Interviewer: What is the target, and where is the site?

Designer: It is a LytR C-terminal domain-containing protein from Ignavibacteria, possibly a single domain of it. The site spans helices and loops, mixing hydrophobic patches with polar and charged residues.

Interviewer: The target sequence is: MSYNLYSKLLPFNSGNKEIISTNSPTTKIQVEVLNGCGVSGIANRLTDFLREKSFDVVNMGNYRSFEIDNSIVIDRSGKLIYAQVIADSIGLNRSNIIQQINKEYLLDVTIILGNDYSQLVPLKKRS
The starting binder, a nanobody, is: QVQLQESGGGLVQAGGSLRLSCKASGIISSIGMMTWYRQAPGKERELVALILRDGIAATVDSVKGRFTISRDNVQNTVYLEMNNLKPEDTAVYYCNAGDPRRKTEYWGQGTQVTVSS

Folding the sequences together gives this model.
Amino acid sequence: MSYNLYSKLLPFNSGNKEIISTNSPTTKIQVEVLNGCGVSGIANRLTDFLREKSFDVVNMGNYRSFEIDNSIVIDRSGKLIYAQVIADSIGLNRSNIIQQINKEYLLDVTIILGNDYSQLVPLKKRS
Amino acid sequence: QVQLQESGGGLVQAGGSLRLSCKASGIISSIGMMTWYRQAPGKERELVALILRDGIAATVDSVKGRFTISRDNVQNTVYLEMNNLKPEDTAVYYCNAGDPRRKTEYWGQGTQVTVSS
Repeated sequence: MSYNLYSKLLPFNSGNKEIISTNSPTTKIQVEVLNGCGVSGIANRLTDFLREKSFDVVNMGNYRSFEIDNSIVIDRSGKLIYAQVIADSIGLNRSNIIQQINKEYLLDVTIILGNDYSQLVPLKKRS
Repeated sequence: QVQLQESGGGLVQAGGSLRLSCKASGIISSIGMMTWYRQAPGKERELVALILRDGIAATVDSVKGRFTISRDNVQNTVYLEMNNLKPEDTAVYYCNAGDPRRKTEYWGQGTQVTVSS
């Protein structure tokens, strides 16, 4: 079975139209935000920031551990450029990107907020 | 509804430069991320570069250091500055604009870039 993501981008040509999965949003980077540090409301604050930047936050919740020291950006879809843009948007070093591809998640990027959350651009304290 | 108009394509010698433009018009207040794609003959369309409304941008590794994406939010135009062009860059280049509020996207008609050796 081909999962070719680029085939979902072809249907704008009426002469070559194929039926493409209708639930795959091709216009936005789909993001999951997980709280890995246990600070109440921190995932909501990041989600508000991401939505203002036109990212599609499709899931928000707690990571299975609150002991994450350094925030992580996970490439889920194989489009590393999406993870890079996310990392840059929140001020996270691109070296904190890891790839754990799983197309069945139907999302592009997972963010796990760690105990370093206050160093991230949208979550910095003033002054 | 949004219209995208690409321009700046053409024929160029290897090592040369081109600057592509994509002007957005219409009801554009909710347009966010803008993306350049390209499609070479017989190949699938591929992402080349993207830029957010605030100017945060990225390019794929194959064009890193040679292509620069930028945007002018006053003129609602996105640029792809292509330097040190190679025959492998030959493709139709498409502009894409995402509209997260309307859950849709828009495509231009494409502009041909041909790099001769």

Designer: Numbering is sequential along each chain. All structures and binding outcomes here are computed, not measured.

Interviewer: Is the L52→N + P100→V variant a stronger binder than the start?

Designer: No, it is predicted to be far weaker. Originally, L52 in CDR2 rests on target F55 and V85, and P100 in CDR3 on target K28 and S54. The variant has no reliable pose. Polar asparagine may suit that hydrophobic patch poorly, but either edit could be responsible.

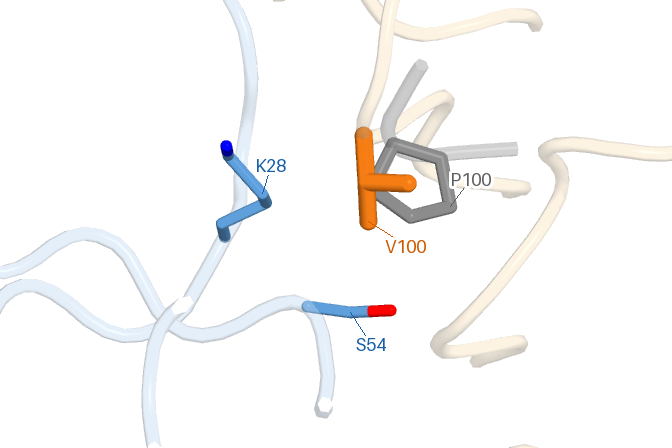
Binder P100→V near target K28 and S54, with the old side chain gray, the new one orange and target residues blue. Each close-up shows one of several predicted models, with close polar atoms joined by dashes; a bond that most other predictions lack is treated as absent in the text.

Interviewer: Does I28→T gain or lose affinity?

Designer: Neither; predicted affinity is about the same. This CDR1 position makes no lasting target contact with either side chain. The start remains the best design so far.

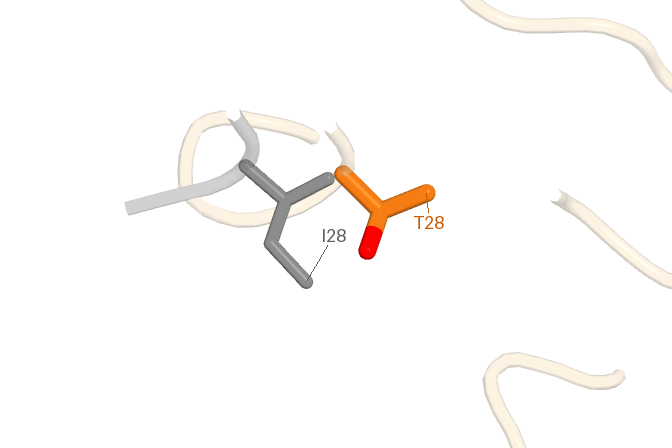
Binder I28→T, with no target residue close enough to draw.

Interviewer: Is A58→F + K103→H going to bind worse?

Designer: Yes, far worse in the prediction, with no dependable pose. Binder A58 sits against target I81, where phenylalanine may be too bulky. Replacing binder K103 could ease repulsion from target K28, but the two effects cannot be separated.

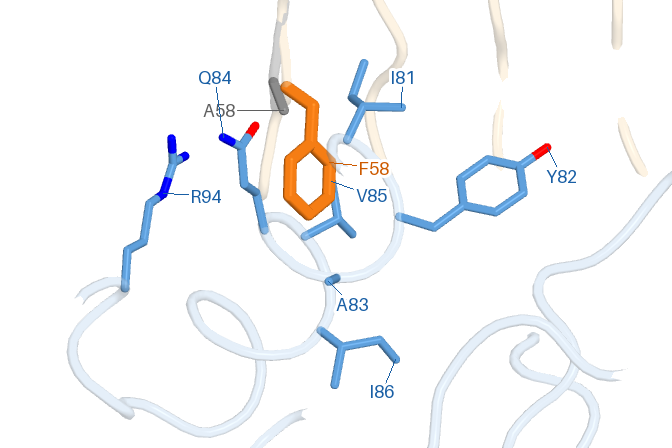
Binder A58→F laid onto the earlier pose, near target I81, Y82, V85 and R94.

Interviewer: Is M33→I + G98→L a stronger binder?

Designer: Yes, it is predicted to be far stronger. The pose shifts, and binder residue 33 in CDR1 trades target I29 for S54. In CDR3, G98 only grazes target T27, whereas L98 lies against target K28, plausibly using the lysine's hydrocarbon stem. This step isolates neither edit, and both carry forward.

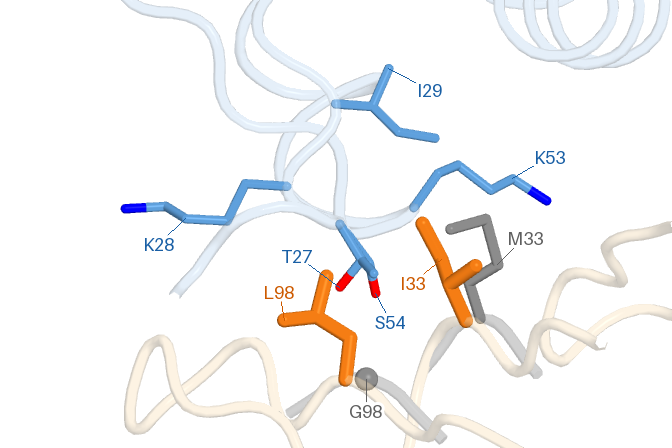
Binder M33→I + G98→L beside target T27, K28, I29, K53 and S54.

Interviewer: Does L50→W + I56→M gain or lose affinity against that new best design?

Designer: It loses a great deal of predicted affinity. In CDR2, L50 covers target I81, Y82 and V85, and I56 covers V85, D88 and S89. The variant docks differently: W50 meets target V85 and hydrogen-bonds to D88, while M56 moves to target K53 and F55. The new side chains may not fit the earlier arrangement.

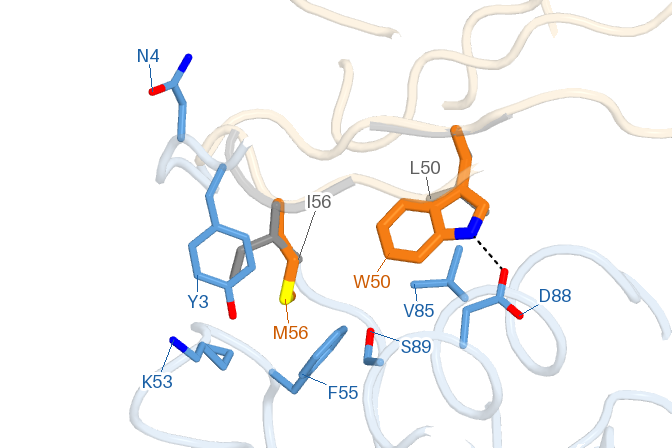
Binder L50→W + I56→M, with the old binder laid onto the new pose, near target K53, F55, V85 and D88.

Interviewer: Will I33→V + E105→T bind worse?

Designer: Yes, much worse by prediction, and no trustworthy pose emerges. Beforehand, binder I33 touches target S54, and E105 in CDR3 hydrogen-bonds to target T27. Both replacements are shorter and may fail to reach their partners.

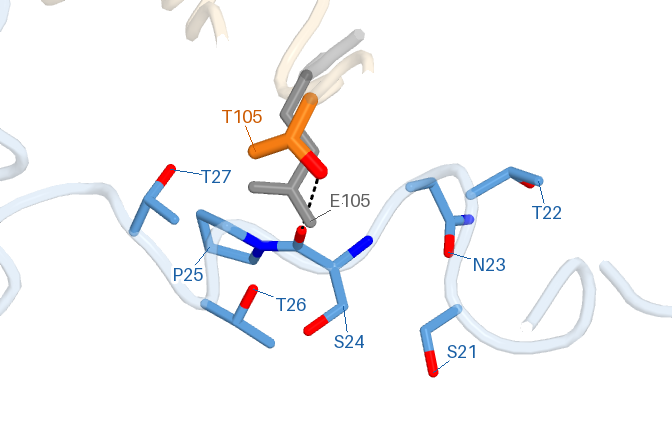
Binder E105→T beside the target stretch from S21 to T27.

Interviewer: Is G32→N stronger than the best design so far?

Designer: Yes, far stronger as modelled, and it carries forward. In CDR1, G32 only brushes target S54, while N32 settles against target K53. Binder L52 gains contact with target V85, and the backbone of binder A57 hydrogen-bonds to target R94, though binder L50 loses target I81. Adding a side chain may fill a gap and seat CDR2 better.

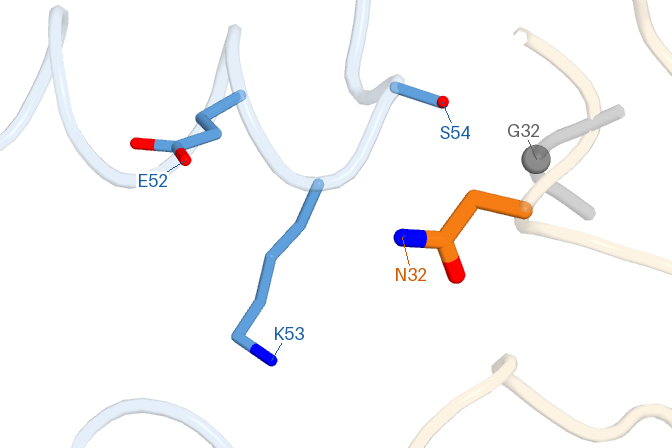
Binder G32→N beside target E52, K53 and S54.

Interviewer: Does D54→E + L98→Q gain or lose affinity?

Designer: It is predicted to lose affinity. Binder E54 keeps the CDR2 salt bridge to target K53. Q98 retains leucine's contacts with target T27 and K28 and adds a hydrogen bond to T27, while binder N32 gains one to the target K53 backbone. These contacts do not explain the loss.

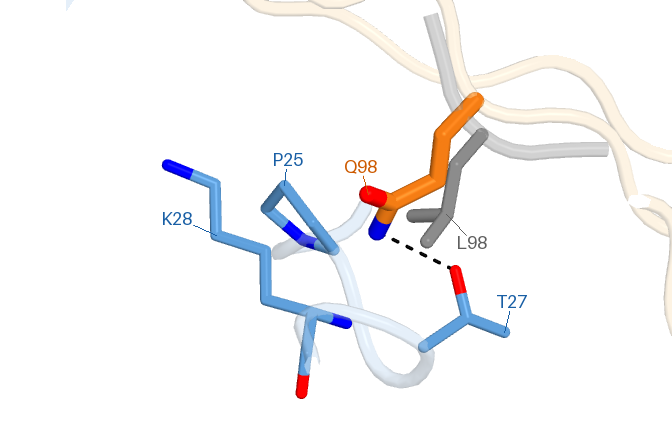
Binder L98→Q beside target P25, T27 and K28.

Interviewer: Is I33→L going to bind worse?

Designer: Yes, it is expected to. Binder I33 now touches target I29, S54 and F55, but leucine keeps only I29. Binder L50 regains target I81, yet L52 loses target F55, L98 loses target K28, and the bond to target R94 disappears. Where the side chain branches seems to matter.

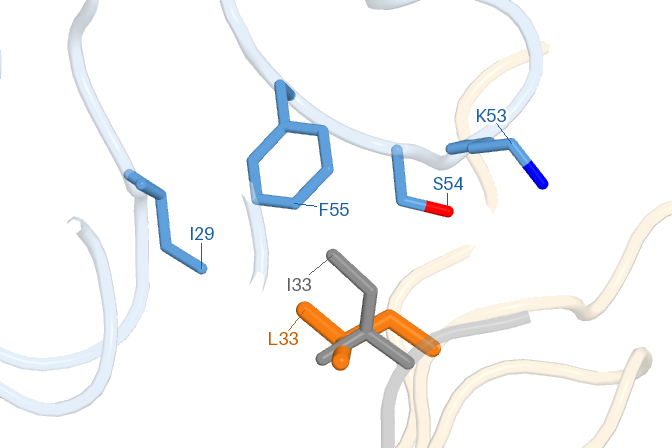
Binder I33→L beside target I29, K53, S54 and F55.

Interviewer: Is I33→F a stronger binder than the best design so far?

Designer: No, its computed binding is far weaker. Phenylalanine reaches the same target residues as isoleucine, but the pose shifts. Binder N32 gains a hydrogen bond to the target K53 backbone, while framework L47, V60 and W107 lose target K79, I81 and T27, respectively. The ring may lever the framework away.

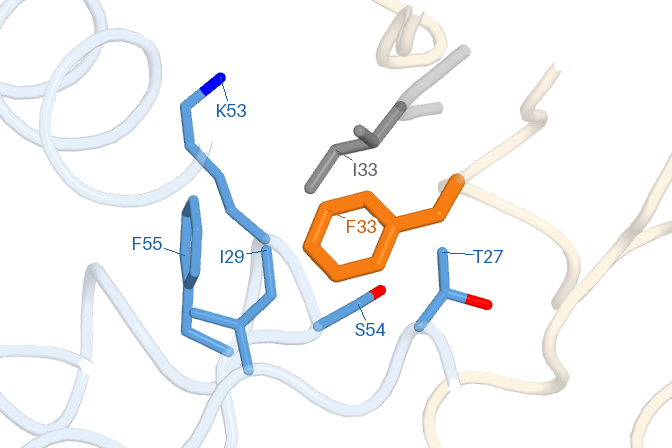
Binder I33→F beside target T27, I29, K53, S54 and F55.

Interviewer: Does L50→M + L52→F gain or lose affinity?

Designer: It loses modelled affinity. Binder M50 adds target I81 to Y82 and V85, and F52 keeps target F55 and V85. The pose shifts, giving binder N32 new hydrogen bonds and moving Y37 from target T27 to T26. Binder I33 loses target F55, and L47 loses target K79. Reshaping this patch may cost more elsewhere than it gains.

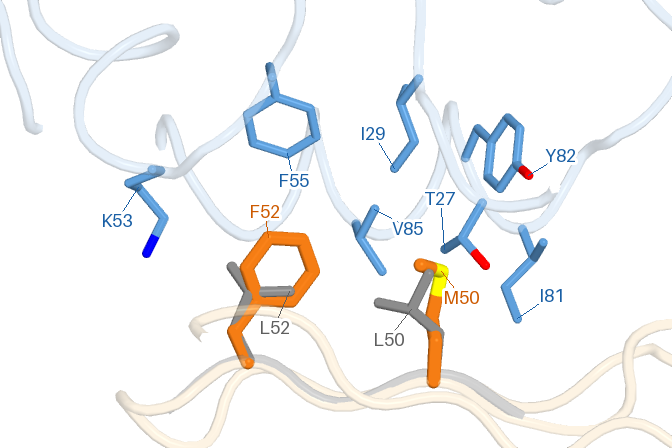
Binder L50→M + L52→F, with the old binder laid onto the new pose, near target F55, I81, Y82 and V85.

Interviewer: Will D54→P bind worse?

Designer: Yes, the prediction is far worse, with no credible pose. Proline cannot form binder D54's salt bridge to target K53, and its rigid backbone may also distort CDR2.

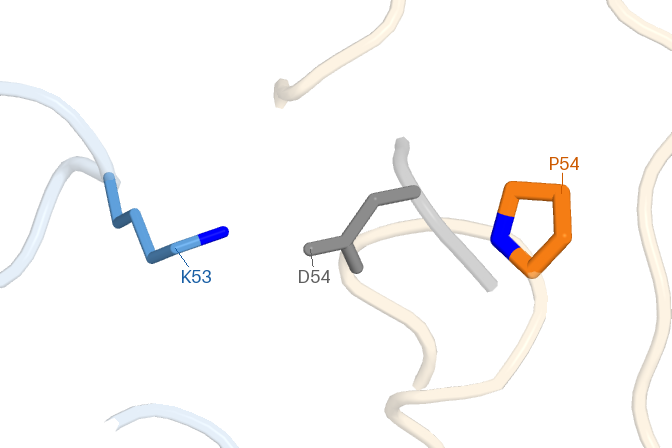
Binder D54→P laid onto the earlier pose, beside target K53.

Interviewer: Is L98→D a stronger binder?

Designer: No, it is predicted to be weaker. Leucine rests on target T27 and K28, whereas aspartate only skims that area. Binder N96 loses contact with T27, E105 loses its hydrogen bond there, and L52 loses target V85, although N32 bonds to the target K53 backbone. Despite the nearby lysine, packing seems more useful here than negative charge.

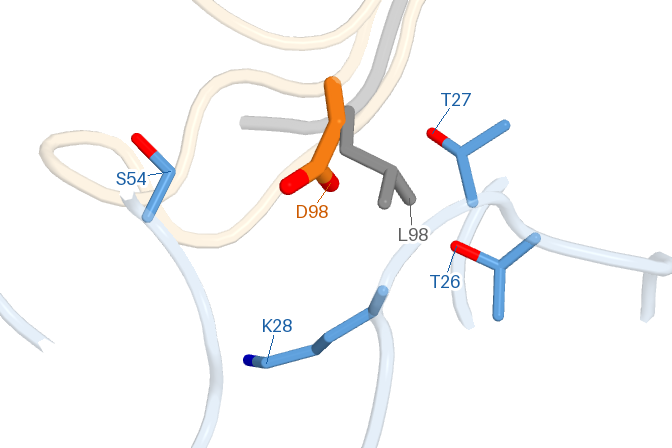
Binder L98→D beside target T26, T27, K28 and S54.

Interviewer: Does D54→Q gain or lose affinity?

Designer: It loses heavily in predicted affinity and cannot be placed reliably. Glutamine is polar but lacks the charge that pairs with target K53. Since it has none of proline's rigidity, the missing salt bridge is a likely common cause.

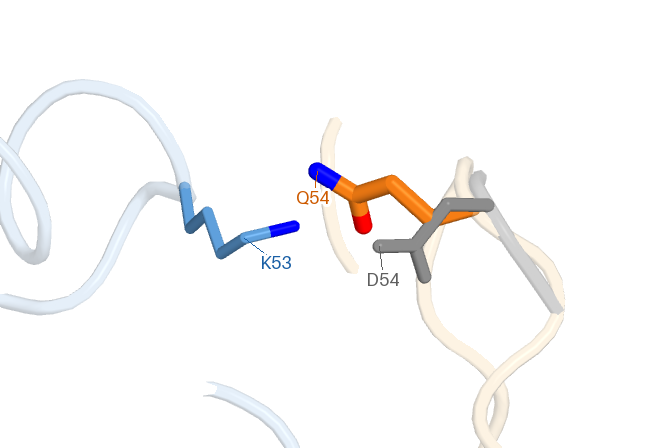
Binder D54→Q laid onto the earlier pose, beside target K53.

Interviewer: Is T104→G going to bind worse?

Designer: No, it is expected to bind about equally. In CDR3, T104 scarcely reaches target P25, and glycine makes no consistent contact. Binder L98 also loses target K28, without evident cost. The edit is not kept.

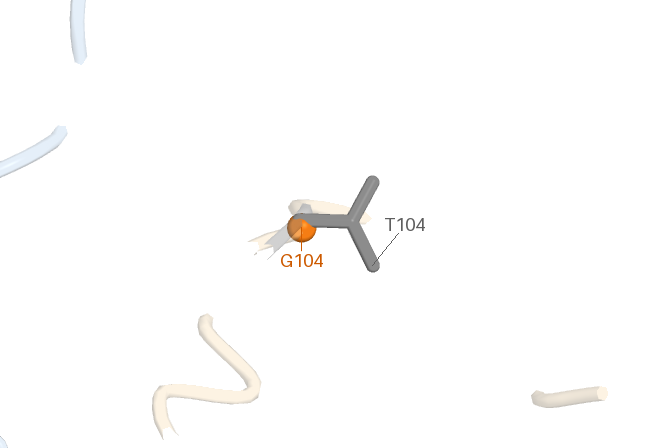
Binder T104→G, with the old binder laid onto the new pose and no target residue close enough to draw.

Interviewer: Which design is best overall?

Designer: The one carrying G32→N + M33→I + G98→L, predicted to bind far better than the start, with a confidently modelled interface. Its sequence is: QVQLQESGGGLVQAGGSLRLSCKASGIISSINIMTWYRQAPGKERELVALILRDGIAATVDSVKGRFTISRDNVQNTVYLEMNNLKPEDTAVYYCNALDPRRKTEYWGQGTQVTVSS

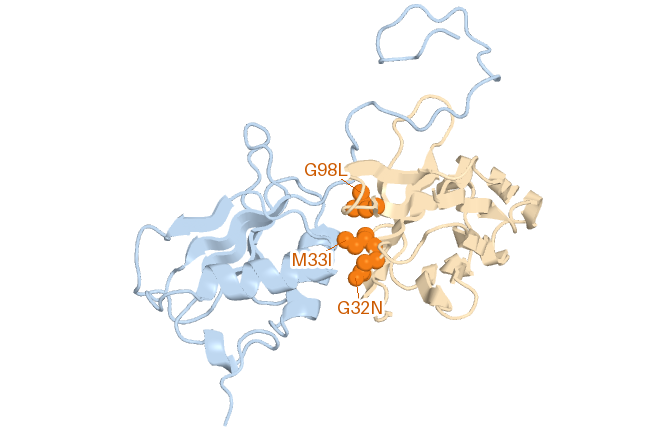
The final complex, with the target pale blue, the binder pale orange and the side chains from G32→N + M33→I + G98→L as orange spheres.

Interviewer: What does this target want from a binder?

Designer: The predictions favor modestly sized hydrophobic side chains over target F55, I81, Y82 and V85, supplied by binder L47, L50, L52, I56, A58 and V60. At target K53, they favor binder N32 for packing and D54 for negative charge. Isoleucine does better than leucine or phenylalanine at binder position 33. Around target T27, binder L98 provides hydrophobic packing alongside Y37 and W107, while N96 and E105 supply hydrogen bonds.

They argue against removing the charge at binder position 54 or placing aspartate at 98. Aromatics at 50, 52 and 58 also look risky, though that evidence comes only from paired edits. Extra hydrogen bonds alone do not ensure better predicted binding.